# Mutating a nanobody against an IS110 family transposase

The target was an IS110 family transposase from Pseudomonadota, possibly a single domain of it: MSHFYLGIDVSKAKLDCALRLSNGKFRAKVVPNSLEGFTALLTWLNAQKAESVQVCMEATGIYWEDVAQHLATNGLTVSVVNPAQIKAYGASRLTRSKTDMVDAKLIADFCAERKPSAWQPRCEAEVTLR

The starting binder was this nanobody: QVQLVESGGGLVQAGGSLRLSCAVSGRTSSTRLLGWFRQAPGKEREFVATIGRILEFTLYADSVKGRFTISRDTAKNMVFLQMNSLKIEDTALYYCAVKTSNRGPSRTSPSEYDYWGQGTQVTVSS

Residues are numbered sequentially along each chain, not by an antibody scheme. All structures and binding outcomes here were predicted by computer rather than measured.

In the starting model, the binder's CDR1 loop met target Ala72 and Gly75. CDR2 lay against helical target residues, including Leu42, Asn46 and Asn74, while CDR3 followed target Ala50 to Gln54 and reached the strand bearing Thr77.

## L33V/S106R

L33V/S106R was predicted to be severely damaging. Binder Leu33 in CDR1 had rested on target Gly75, and Ser106 in CDR3 had grazed target Glu51 and Ser52. The variant could not be placed reliably, and this result alone could not apportion blame.

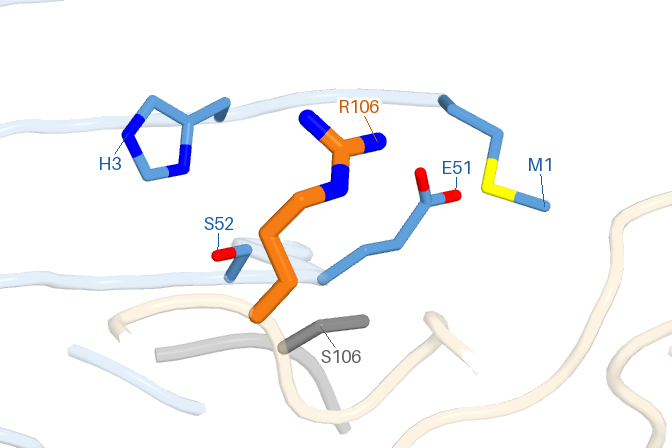
S106R is shown near target Met1, His3, Glu51 and Ser52, with the old side chain gray, the new one orange and target residues blue. Each close-up shows one of several predicted models, with close polar atoms joined by dashes; the text follows the consensus of the predictions, so the two can differ.

## L33V

Alone, L33V also came out far behind the start in the prediction, again without a reliable binding mode. Valine is shorter than leucine and branches closer to the backbone, so it may have failed to reach target Gly75.

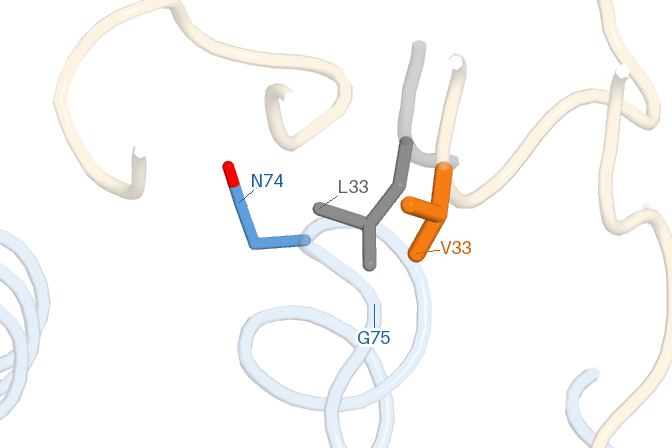
L33V is shown beside target Asn74 and Gly75.

## T108I

T108I in CDR3 was predicted to strengthen binding and became the running best. Threonine had hydrogen-bonded to target Glu51. Isoleucine gave up that bond but lay against both Glu51 and target Met1, suggesting that nonpolar contact was worth more here. Even glutamate offers a hydrocarbon stem to pack against.

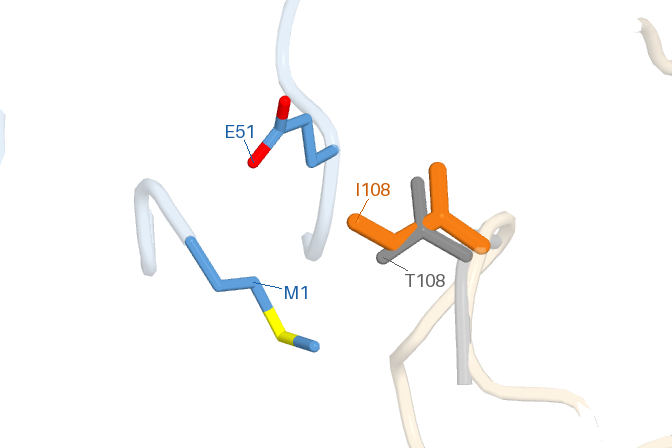
T108I is shown with target Met1 and Glu51.

## G104T

G104T in CDR3 was predicted to be tolerated, with no clear gain, and was not kept. Both residues bonded to target Thr77 through their backbone, which may explain why adding a side chain mattered little.

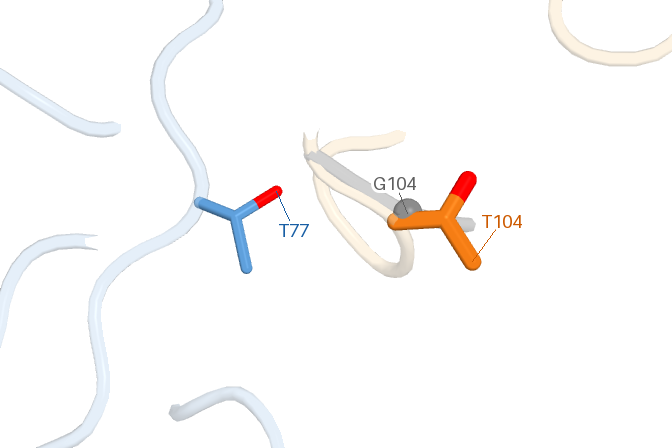
G104T is shown next to target Thr77.

## S106T/R107P

The CDR3 pair S106T/R107P was expected to reduce affinity sharply. Binder Ser106 had touched target Met1, while binder Arg107 had hydrogen-bonded to target Asn46 and the backbones of Ala50 and Glu51. No dependable complex emerged. Proline lacks both arginine's polar side chain and a backbone NH, a plausible cause, although its effect was not isolated.

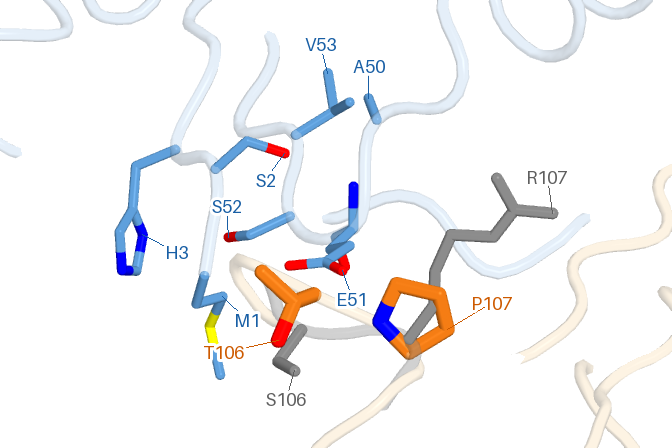
S106T/R107P is laid onto the earlier design's pose, near target Met1, Ala50 and Glu51.

## S106N/R107N

S106N/R107N was predicted to diminish binding greatly. Binder Asn106 only brushed the target. Asn107 kept the backbone bond to target Glu51 but lost the bonds to Asn46 and Ala50, perhaps for want of arginine's reach. Binder Phe57 also lost contact with target Leu42.

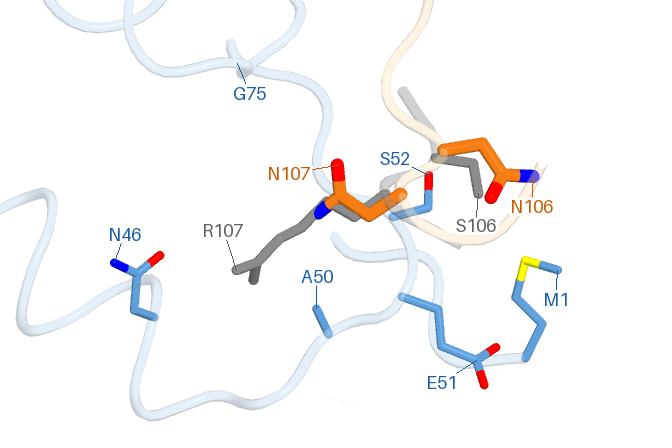
S106N/R107N is shown among target Met1, Asn46, Ala50 and Glu51.

## I108S

In the prediction, I108S came out behind the running best. Serine added two hydrogen bonds to target Glu51 but let go of target Met1, and binder Arg107 lost its bond to target Asn46. As with threonine, polar bonding seemed a poor substitute for isoleucine's bulk.

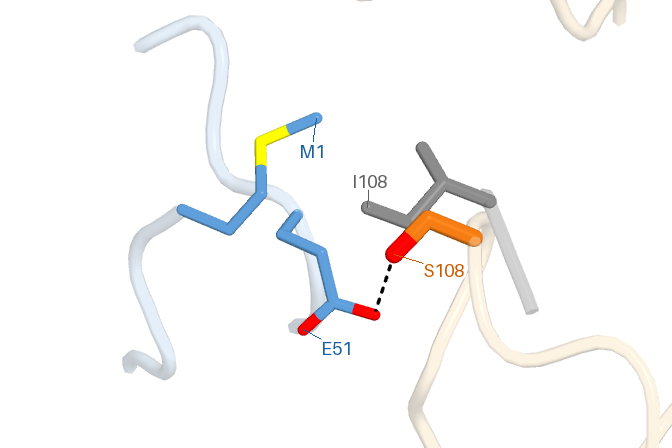
I108S is shown with target Met1 and Glu51.

## L33F/E56N/L59I/S106W

L33F/E56N/L59I/S106W, spanning all three loops, was predicted to weaken binding. The binder shifted, with its large Trp106 lying across target Leu45, Asn46, Ala50, Glu51 and Leu76. Binder Phe33 met target Asn74 instead of Gly75, Asn56 lost the backbone bond to target Asn46, and Ile59 traded target Lys49 and Glu51 for Asn46. The new packing apparently did not repay the disruption.

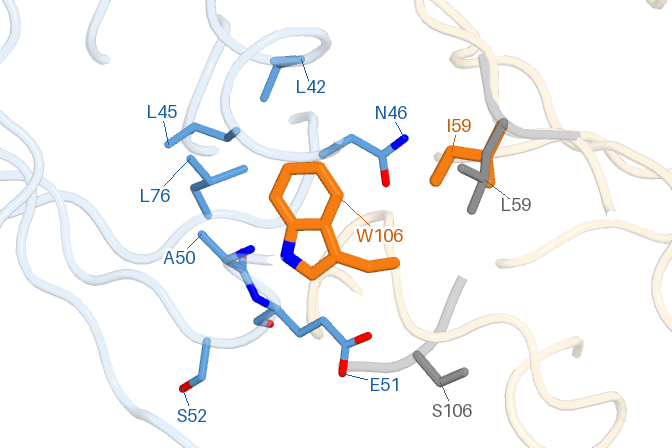
S106W and L59I are shown near target Leu45, Asn46, Glu51 and Leu76, with the old binder laid onto the new pose.

## R53L/N102Y

A steep fall in affinity was expected from R53L/N102Y. Binder Arg53 in CDR2 had bonded to the backbone of target Thr73, and Asn102 in CDR3 had leaned on target Thr77. Leucine's side chain cannot make that bond, and tyrosine may have been too large, but without a trustworthy pose both explanations remained guesses.

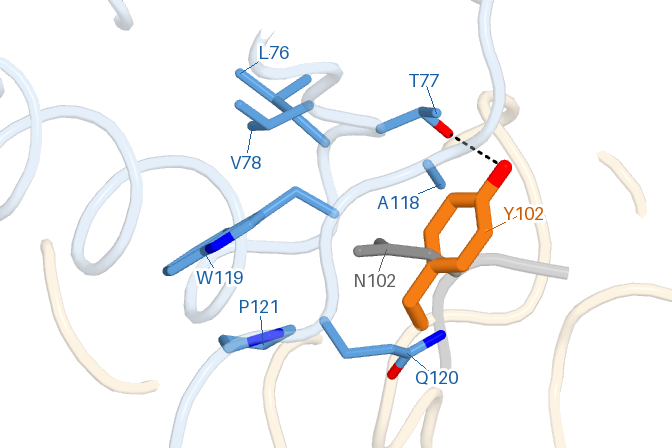
N102Y is shown near target Thr77, Ala118, Trp119 and Gln120.

## N102S/I108N

N102S/I108N in CDR3 was predicted to be damaging. The smaller binder Ser102 only skimmed target Thr77, while Asn108 bonded to target Glu51 but lost Met1. This fitted a preference for isoleucine at 108, though either mutation could have contributed.

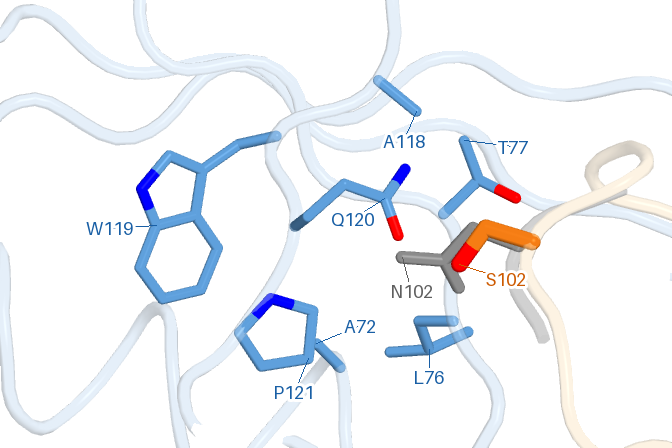
N102S is shown with target Thr77, Ala118 and Gln120.

## T31I/I54M/F57Y/P105L

T31I/I54M/F57Y/P105L was expected to enhance affinity and became the running best. In CDR1, Ile31 scarcely met target Thr73, like the threonine before it. In CDR2, Met54 kept a backbone bond to target Asn74 but left Leu42, and Tyr57 held target Leu42 and Leu76 while exchanging Asn46 for Gly75. In CDR3, Leu105 rested on target Thr77 instead of Ser52 to Gln54.

Binder Arg53 and Leu55 gained contacts with target Asn74, and Thr58 added a bond to target Asn46. CDR2 may have been better seated, but no single mutation could take credit from this comparison.

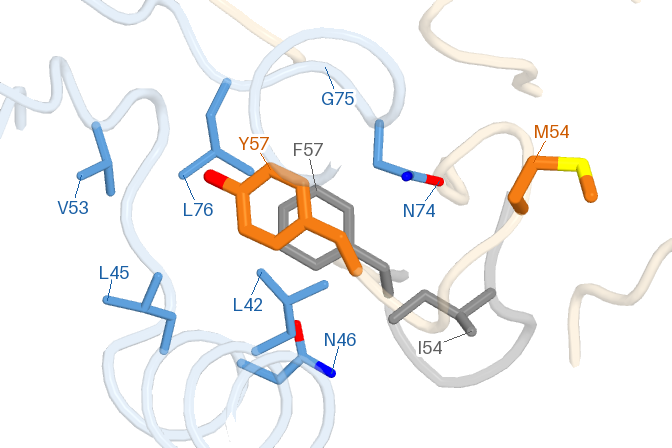
F57Y and I54M are shown among target Leu42, Asn74, Gly75 and Leu76.

## T28F/R32Y/N102T/I108M

T28F/R32Y/N102T/I108M came out far behind in the prediction. In CDR1, position 28 made no lasting contact either way, and Tyr32 lay on target Thr73 and Pro121 without arginine's bond to the Ala72 backbone. In CDR3, Thr102 retained a bond to target Gln120, while Met108 lost target Met1. Binder Leu55 also disengaged from target Leu42 and Asn74, so the cost may have been spread across several loops.

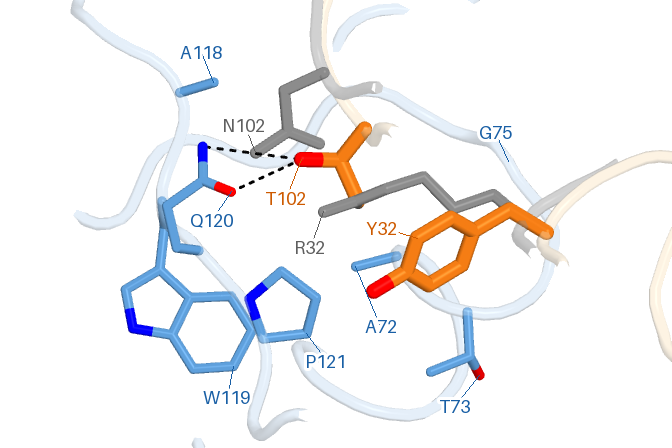
R32Y and N102T are shown near target Ala72, Thr73, Gln120 and Pro121.

## R32K/M54I/T58P/L105P

R32K/M54I/T58P/L105P was predicted to diminish binding. Binder Lys32 touched target Ala72 without hydrogen-bonding to it, and Pro58, lacking threonine's hydroxyl, kept only the backbone bond to target Asn46. Binder Glu56 lost its own bond to that asparagine. Ile54 preserved the backbone bond to target Asn74 and Pro105 regained one to target Val53, but the losses probably weighed more.

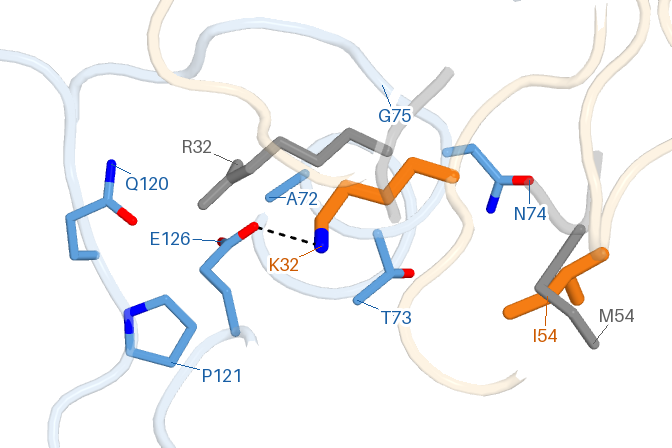
R32K and M54I are shown with target Ala72, Thr73, Asn74 and Gly75.

## M54D/L105P

M54D/L105P was predicted to boost binding and was carried forward. Binder Asp54 added a side-chain hydrogen bond to target Asn74 alongside the backbone one; a carboxylate is a natural partner for asparagine's amide. Pro105 settled against target His3 and Ser52 rather than Thr77, which now bonded to binder Asn102. Binder Tyr57 also reached target Leu45. Either mutation, or both, could have supplied the gain.

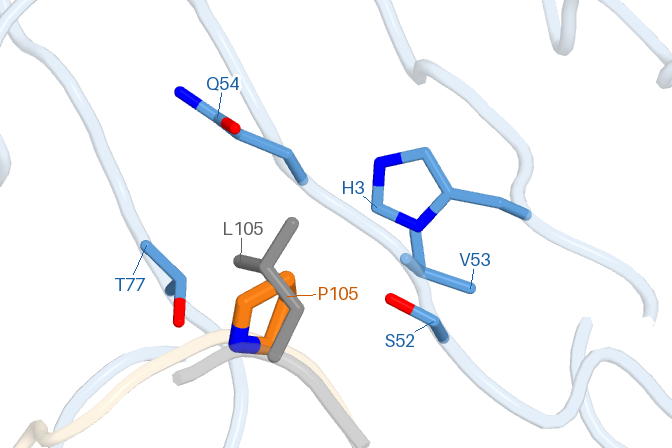
L105P is shown beside target His3, Ser52 and Thr77.

## Y57F

Y57F in CDR2 was predicted to weaken binding drastically. The ring still lay on target Leu42 and Leu76 but touched Asn46 instead of Leu45. Tyrosine's hydroxyl had shown no hydrogen bond to the target in the running best. It may have helped position the ring, but the contacts did not explain so large an effect.

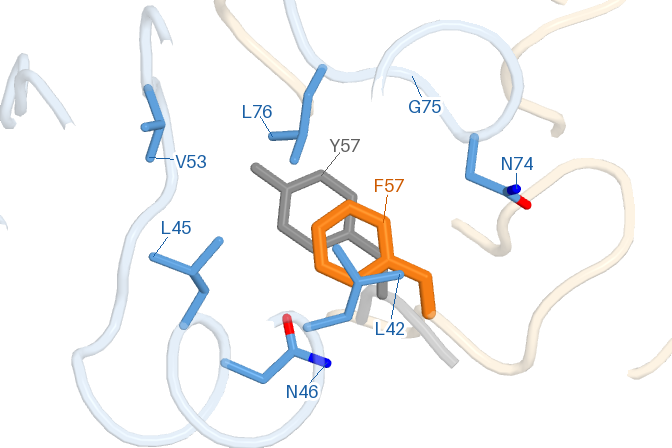
Y57F is shown among target Leu42, Leu45, Asn46 and Leu76.

## What this target wants

The best design carried T31I/I54D/F57Y/T108I and came out far ahead of the start in the prediction, with a confidently modelled interface: QVQLVESGGGLVQAGGSLRLSCAVSGRTSSIRLLGWFRQAPGKEREFVATIGRDLEYTLYADSVKGRFTISRDTAKNMVFLQMNSLKIEDTALYYCAVKTSNRGPSRISPSEYDYWGQGTQVTVSS

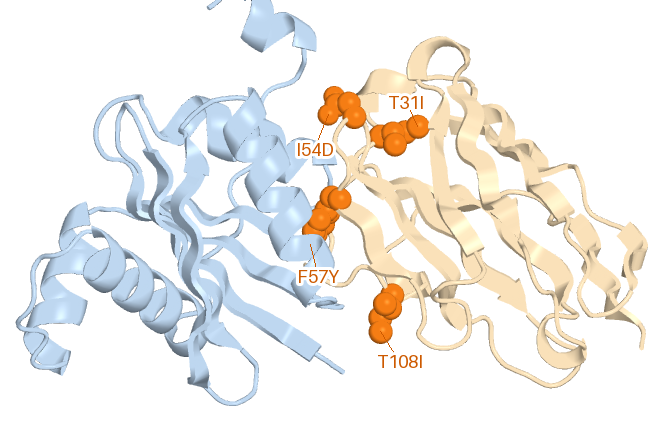
The whole final complex is shown with the target pale blue, the binder pale orange and side chains that differ from the start as orange spheres.

The predictions favored an interface centered on CDR2: tyrosine at binder position 57 against target Leu42, Leu45 and Leu76, flanked by hydrogen bonds to target Asn74 and Asn46. Binder Asp54 and Thr58 supplied such bonds, though neither was tested alone. Single mutations supported leucine at 33, over target Gly75, and nonpolar isoleucine at 108, against target Glu51. Binder Arg32, Asn102 and Arg107 looked worth keeping, on the weaker evidence of combined mutations, while position 104 tolerated threonine.

The predictions argued against shortening binder Leu33 to valine, removing the hydroxyl of Tyr57, placing a small polar residue at 108, or replacing Ser106 and Arg107 together.